Our target is a transcriptional regulator from an unclassified Methylophaga, or possibly one domain of it. The binder is an antibody Fv with a heavy chain (HC) and a light chain (LC), each numbered sequentially. All structures and outcomes here are computed, not measured, and may be mistaken.

Here is the target: MKPVNPIDKAIKLAGSQTELARLSDISQAAIWKMAKGHSRCSAESAVKIEKALNGAITRHELRPDLFDAVTAA

And here is the starting antibody: VH: EVQLQQSGPELVKPGASVKMSCKASGYIDEFGQMHWVKQKPGQGLEWIGYINPIVNITKYNEKFKGKATLTSDKSSSTAYMELSSLASEDSAVYYCARTNVDGQIAYWGQGTLVTVSA VL: NIMMTQSPSSLAVSAGEKVTMSCKSSQSLYDSYTDKYSLAWYQQKPGQSPKLLIYWASTRASGVPDRFTGSGSGTDFTLTISSVQAEDLAVYYCHQNLDDYTFGGGTKLEIK

Co-folded model of the target and the binder:
């Protein structure tokens, strides 16, 4: 069982990195960089991804250093 | 192992609407998408759209926006497609098909024949 | 939109012969996330639903005989059947799932 990277989970939930980009209004290049570990997800991007996937992945999961699980609701 | 059972054939009048169903049985991966595909008699396959019932996200082929509406009911493992304002060019077999763990459309229903006739 | 063009539209061969059919896309099907080409092949026998044969350009789906081989890259892809059997009578569709799921027009294979 492999550990699930939050960006990898977001990509799977959306169906592809192209779909996640479309749904979240984040560039595909930025999503690729986050998925490959070349950049970290910003607070703004975490909010966009959570909203795009209707909360199936949370901003807390994406940036636990910036968001508390209880307050993200 | 996933099986898809589609609702029976429909004979409908021009201008009417039809809603067909696709019931999934077996293991249902939380990441899977249910796709819908049109095939006119003797013709090729045409992608209509998909619904991911876990995240409640849909995507439509632009050609079918306003024609097709995709919904799902998680409690019954059933996806639905409604076709509106039916015309003769909508006469076709409509397939539901579900993605596997690799994201490929791999499990197909038997098809629902829709015949639009005056 | 990514356009998919298949050729030939139909062909007829004798059982045991090798068959090659082509699929071309209007743009590269490479997916930088998966590091694969998002190209699949489907078989549809008369009166049946489509069946997945090949995905990621060259990966055989479970239960697909070794005589079916997918190859190609970029925009040019090929399905090869090394020794055609009577049960291979079907229409073969290529399909891209990189962006908006597009099917090619199909290649109808008949057995003489």
């Amino acid at each position: 069982m492999k550990p699930v990277n939050p960006i990898d989970k977001a990509i799977k939930l959306a169906g592809s990195q192209t779909e996640l980009a479309r749904l979240s209004d984040i560039s595909q290049a930025a999503i690729w960089k986050m998925a490959k570990g070349h950049s970290r997800c910003s607070a703004e991007s975490a909010v966009k991804i959570e909203k795009a996937l209707n909360g199936a992945i949370t901003r807390h999961e994406l940036r636990p250093d910036l968001f508390d699980a209880v307050t993200a609701a | 192992e996933v099986q898809l059972q589609q609702s029976g054939p429909e004979l409908v009048k021009p201008g009417a609407s039809v809603k067909m169903s696709c019931k999934a049985s077996g293991y249902i991966d939380e990441f899977g998408q249910m796709h819908w595909v049109k095939q006119k008699p003797g013709q090729g396959l045409e992608w209509i759209g998909y619904i991911n019932p876990i995240v409640n996200i849909t995507k439509y082929n632009e050609k079918f926006k306003g024609k097709a509406t995709l919904t799902s009911d998680k409690s019954s493992s059933t996806a639905y497609m409604e076709l509106s304002s039916l015309a003769s060019e909508d006469s076709a077999v409509y397939y539901c098909a579900r993605t596997n763990v690799d994201g490929q459309i791999a499990y197909w229903g038997q098809g629902t024949l829709v015949t639009v006739s005056a | 939109n990514i356009m998919m063009t298949q050729s030939p539209s139909s062909l007829a061969v004798s059982a045991g012969e090798k068959v090659t059919m082509s699929c071309k896309s209007s743009q590269s099907l490479y997916d930088s996330y998966t590091d694969k080409y998002s190209l699949a092949w489907y078989q549809q026998k008369p009166g049946q639903s489509p069946k997945l044969l090949i995905y990621w350009a060259s990966t055989r789906a479970s239960g697909v005989p070794d005589r079916f081989t997918g190859s190609g890259s970029g925009t040019d892809f090929t399905l090869t059947i090394s020794s055609v059997q009577a049960e291979d009578l079907a229409v073969y569709y290529c399909h891209q799932n990189l962006d908006d799921y597009t099917f090619g027009g199909g290649t109808k294979l008949e057995i003489k």

The site is mostly helical. The target offers hydrophobic side chains such as Ile11, Leu13, Leu23, Trp32 and Leu53, charges at Asp8, Lys9, Lys12, Glu19 and Lys36, and a polar Gln17. Its loops contribute Gly15, Asn54 and Ala56. We compare each mutant with the parent sequence, meaning the best design up to that point.

## LC Y33K

We begin with LC Y33K, which is predicted to bind far worse. In the parent, this CDR-L1 tyrosine lies against the target's Ile11, Gln17 and Ala35, hydrogen-bonds to Asp8, and makes a backbone hydrogen bond with Lys36. The mutant has no reliable placement on the target. Lysine probably cannot replace the ring's broad surface, and it may bring positive charge too near the target's Lys36.

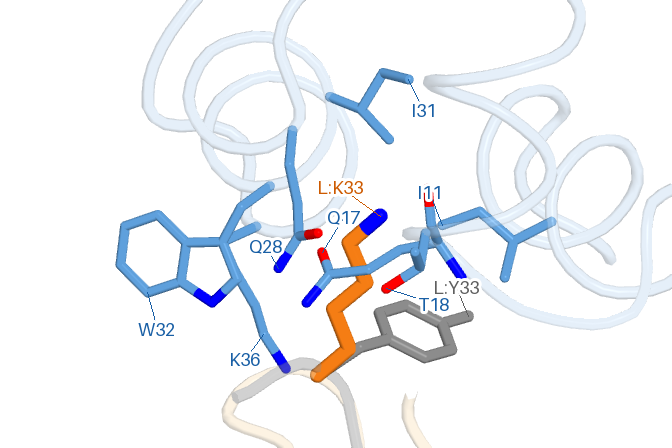
LC Y33K is overlaid on the parent's pose near target Ile11, Gln17 and Lys36, with the old side chain gray, the new one orange and target residues blue. Here and below, any dashes link polar atoms that lie close in one sampled model; a bond that most other predictions lack is treated as absent in the text.

## HC F31Y + LC S32M

Predicted binding is also much worse with HC F31Y + LC S32M. In CDR-H1, tyrosine touches the target's Lys12 and Leu13 just as phenylalanine does. But LC Met32 gives up serine's hydrogen bonds to target Gln17 and Trp32, and neighboring LC Tyr33 shifts from Asp8 and Ile11 toward Gln28 and Ala29. That suggests a disturbed CDR-L1, although we cannot separate the two mutations.

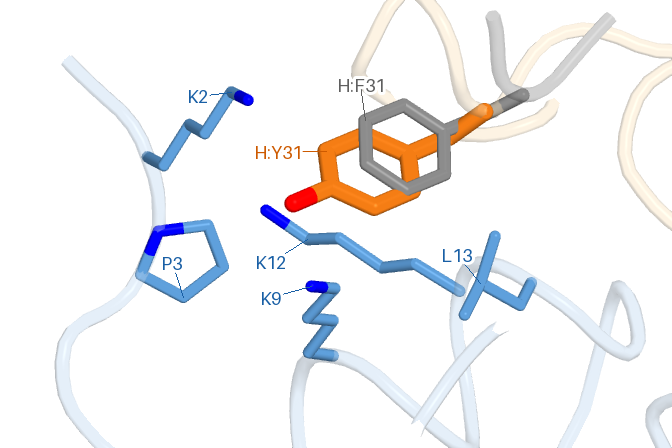
HC F31Y is shown with target Lys9, Lys12 and Leu13.

## HC G103M + LC S32N

HC G103M + LC S32N is predicted to bind better. In CDR-H3, glycine has no lasting contact, whereas methionine reaches the target's Lys12 and Gly15, plausibly covering the lysine's hydrocarbon stem. LC Asn32 keeps the hydrogen bonds to target Gln17 and Trp32 and also rests against that tryptophan. Either mutation could be responsible, and both enter the parent sequence.

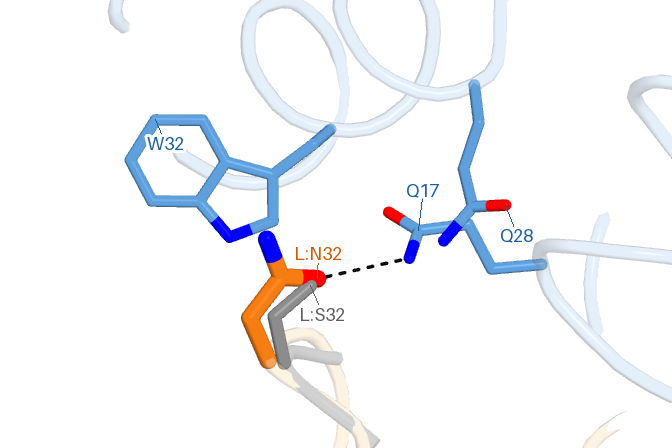
LC S32N is shown with target Gln17, Gln28 and Trp32.

## HC V55R + LC Y33L

With HC V55R + LC Y33L, we get far worse predicted binding. The parent's HC Val55, in CDR-H2, touches target Leu13 and makes a backbone hydrogen bond with Asn54. Arginine puts a charge beside that hydrophobic spot, while leucine removes the ring and hydroxyl of LC Tyr33. Either could be costly, and the mutant yields no dependable complex to inspect.

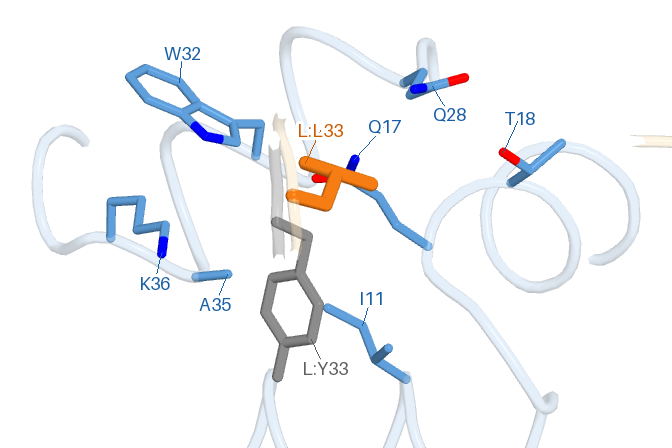
LC Y33L is overlaid on the parent's pose near target Ile11, Gln17, Ala35 and Lys36.

## HC V55F

HC V55F leaves predicted binding about the same. Phenylalanine keeps valine's contacts and also reaches target Ala56. Elsewhere there are trades: HC Glu30 gains a salt bridge to target Lys9, for instance, while HC Asn52 loses its hydrogen bond to the Leu13 backbone. The extra bulk seems tolerated but unrewarded, so the parent stays.

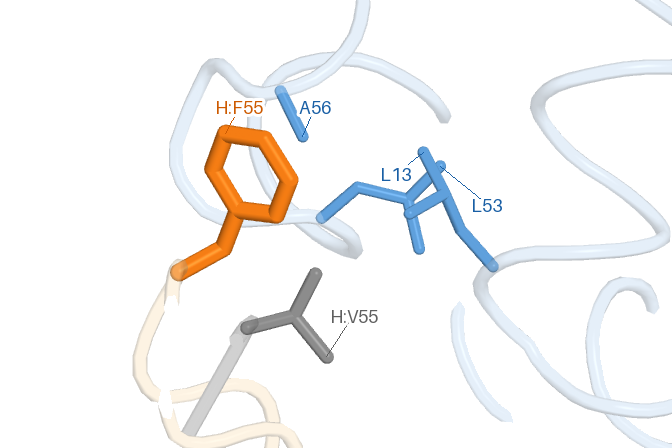
HC V55F is shown with target Leu13, Leu53 and Ala56.

## HC Y50N + LC Y33F

Next, HC Y50N + LC Y33F is predicted to bind worse. In CDR-H2, the shorter asparagine loses tyrosine's contact and hydrogen bond with target Glu19. LC Phe33 still lies against target Ile11, Gln17 and Ala35, but the hydrogen bonds to Asp8 and Lys36 disappear. The ring seems enough to hold its place, though we cannot say which lost tyrosine matters more.

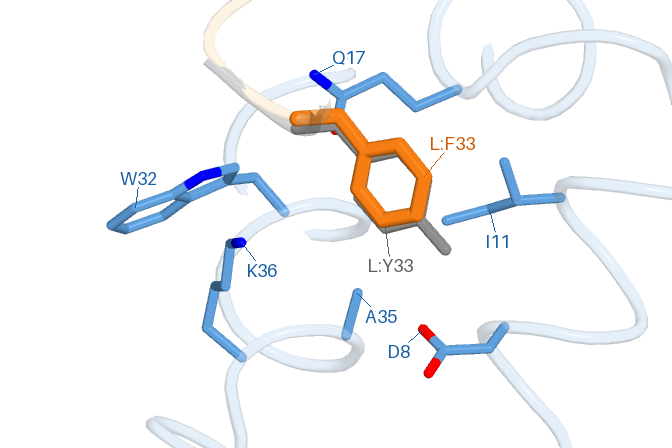
LC Y33F is shown with target Asp8, Ile11, Gln17, Ala35 and Lys36.

## HC F31L

The single mutation HC F31L is predicted to bind better. Leucine keeps the contacts with target Lys12 and Leu13 and adds Lys9. Around it, HC Asp29 gains a salt bridge to Lys12, HC Gln33 hydrogen-bonds to that lysine's backbone, and HC Tyr50 switches its hydrogen bond from target Glu19 to the Ala14 backbone. Perhaps the smaller side chain lets CDR-H1 settle more snugly against the helix. This becomes the parent sequence.

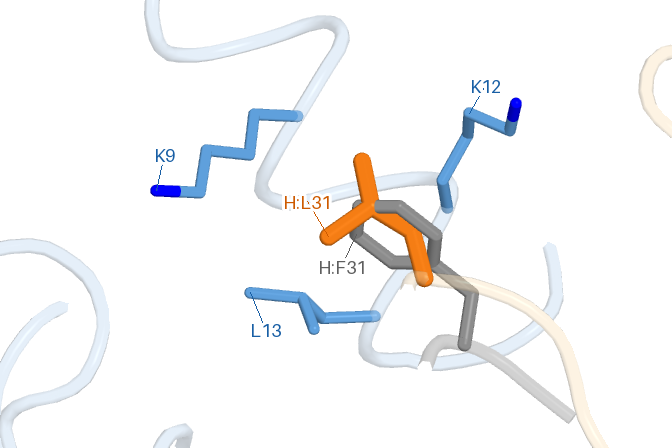
HC F31L is shown with target Lys9, Lys12 and Leu13.

## HC I54L + LC A61L

For HC I54L + LC A61L, predicted binding is essentially unchanged. At HC position 54, in CDR-H2, either isomer meets target Leu13. LC position 61, in CDR-L2, makes no sustained contact before or after. Neither mutation is kept here.

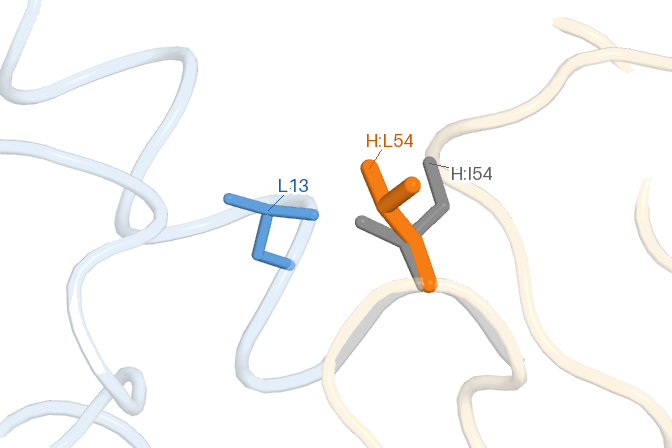
HC I54L is shown beside target Leu13.

## HC D29T + HC M103Y

HC D29T + HC M103Y is predicted to bind much worse. Both positions engage target Lys12 in the parent. Threonine cannot make aspartate's salt bridge, and a rigid tyrosine may fit poorly where methionine lies over Lys12 and Gly15. With no trustworthy placement for the mutant, these remain inferences.

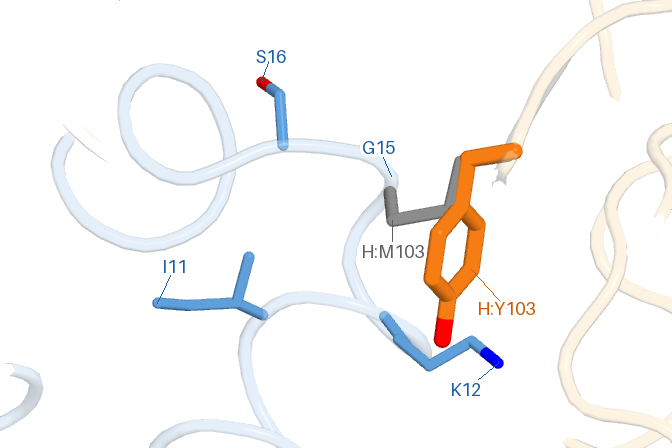
HC M103Y is overlaid on the parent's pose near target Lys12 and Gly15.

## HC I57V

HC I57V is predicted to bind about as well as the parent. This CDR-H2 isoleucine touches target Leu23 and Leu53, while valine, one carbon smaller, keeps only Leu23. Partial coverage of the hydrophobic patch apparently suffices, but the parent retains isoleucine.

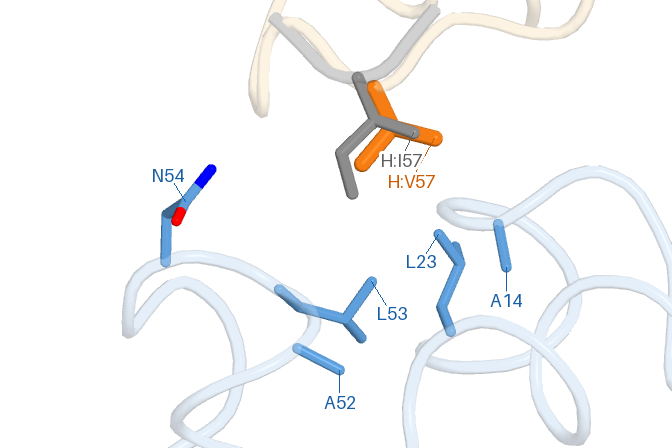
HC I57V is shown with target Leu23 and Leu53.

## LC D35E

LC D35E makes little difference to predicted binding. Both acids form a salt bridge from CDR-L1 to target Lys36, whose flexible side chain presumably accommodates either length. Aspartate stays.

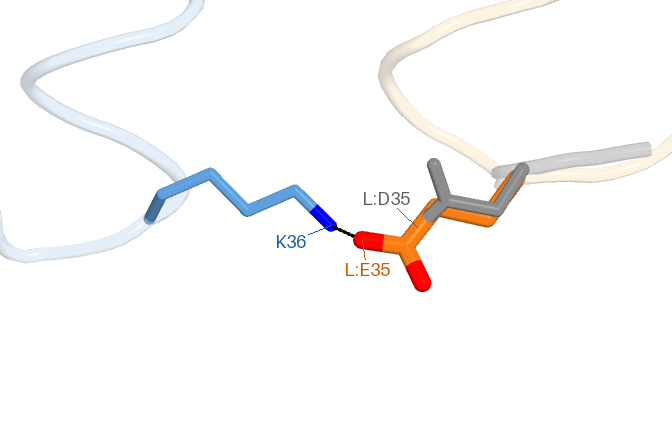
LC D35E is shown beside target Lys36.

## HC I54L

On its own, HC I54L again gives about the same predicted binding. Leucine takes over the contact with target Leu13, while HC Asn52 stops resting against that residue. The parent is unchanged.

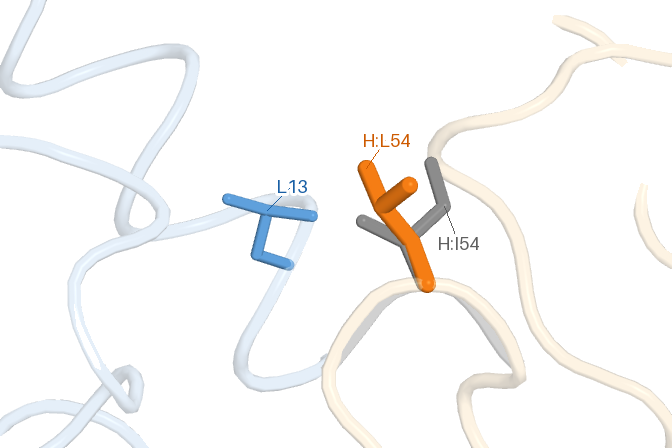
HC I54L is shown with target Leu13.

## HC I54L + HC V55A

Combine HC I54L + HC V55A, and the mutant is predicted to bind better. HC Leu54 still touches target Leu13. HC Ala55 loses valine's contact there but keeps the backbone hydrogen bond with target Asn54. Since I54L alone is neutral, V55A makes the difference, at least beside leucine. The contacts do not explain the gain, and simple crowding is doubtful given that phenylalanine was tolerated. Both mutations join the parent sequence.

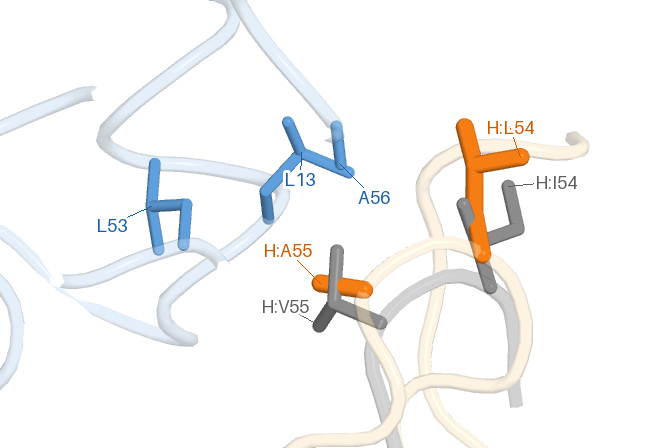
HC I54L + HC V55A is shown with target Leu13, Leu53 and Ala56.

## HC N56Q + LC N32E

Predicted binding holds roughly level with HC N56Q + LC N32E. Either amide at HC position 56, in CDR-H2, only grazes target Asn54. LC Glu32 keeps the backbone hydrogen bond with target Trp32, but no longer rests against it or bonds to Gln17. Those lost contacts seem dispensable in this pairing. We keep the parent.

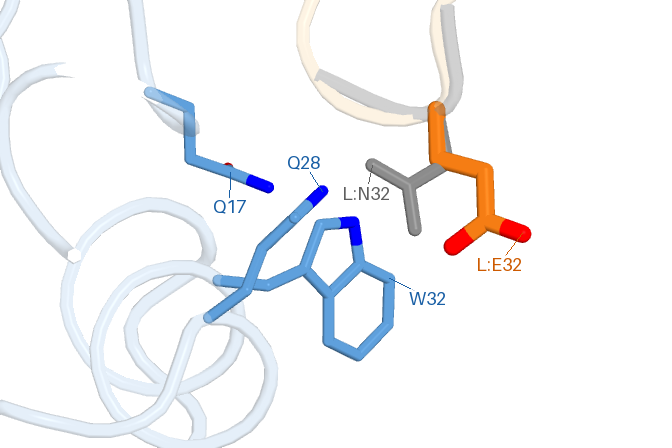
LC N32E is shown with target Gln17, Gln28 and Trp32.

## HC L31I + HC I57D

HC L31I + HC I57D is predicted to bind far worse. Isoleucine changes the branching of the side chain that meets target Lys9, Lys12 and Leu13. Aspartate places a charge where the parent covers target Leu23 and Leu53. Burying that charge seems the likelier problem, but neither mutation is tested alone, and no credible complex emerges.

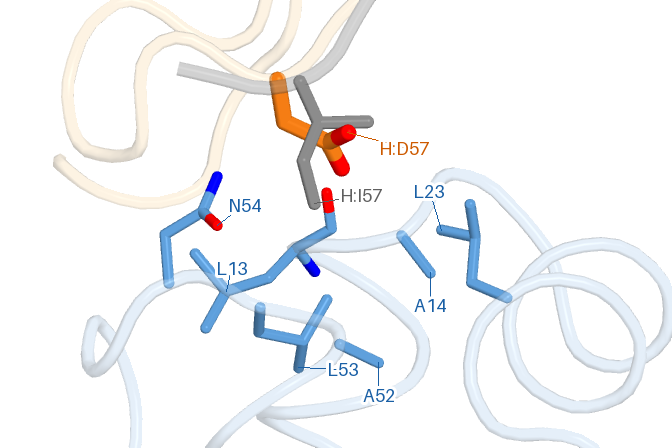
HC I57D is overlaid on the parent's pose near target Leu23 and Leu53.

## What this target wants

The best design carries HC F31L + HC I54L + HC V55A + HC G103M + LC S32N. It is predicted to bind far better than the start, with a confidently modelled interface.

Here is its sequence: VH: EVQLQQSGPELVKPGASVKMSCKASGYIDELGQMHWVKQKPGQGLEWIGYINPLANITKYNEKFKGKATLTSDKSSSTAYMELSSLASEDSAVYYCARTNVDMQIAYWGQGTLVTVSA VL: NIMMTQSPSSLAVSAGEKVTMSCKSSQSLYDNYTDKYSLAWYQQKPGQSPKLLIYWASTRASGVPDRFTGSGSGTDFTLTISSVQAEDLAVYYCHQNLDDYTFGGGTKLEIK

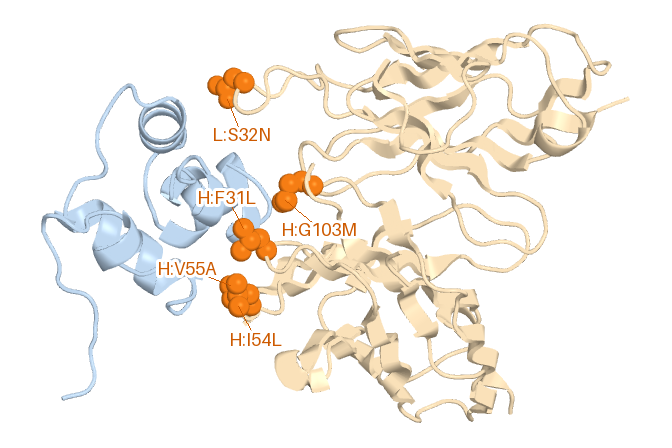
The whole final complex shows the target in pale blue, the binder in pale orange and the side chains that differ from the start as orange spheres.

On the heavy chain, the predictions favor surrounding the target's Lys12 and Leu13: an acid at HC 29, leucine over phenylalanine at HC 31, a flexible methionine at HC 103, and alanine at HC 55 beside Leu54. HC Gln33, Tyr50, Asn52 and Val101 add hydrogen bonds along this stretch of the target, and HC Lys59 pairs with its Glu19. HC 57 suits a hydrophobic side chain facing target Leu23 and Leu53.

On the light chain, they favor tyrosine at LC 33, a polar residue at LC 32 that preserves the backbone hydrogen bond with target Trp32, and either acid at LC 35 for target Lys36.

The clearest warning is against lysine in place of LC Tyr33. With less certainty, since the evidence comes from paired mutations, the predictions also discourage other replacements of that tyrosine, methionine at LC 32, charges at HC 55 or 57, and disturbing the binder's partners for target Lys12.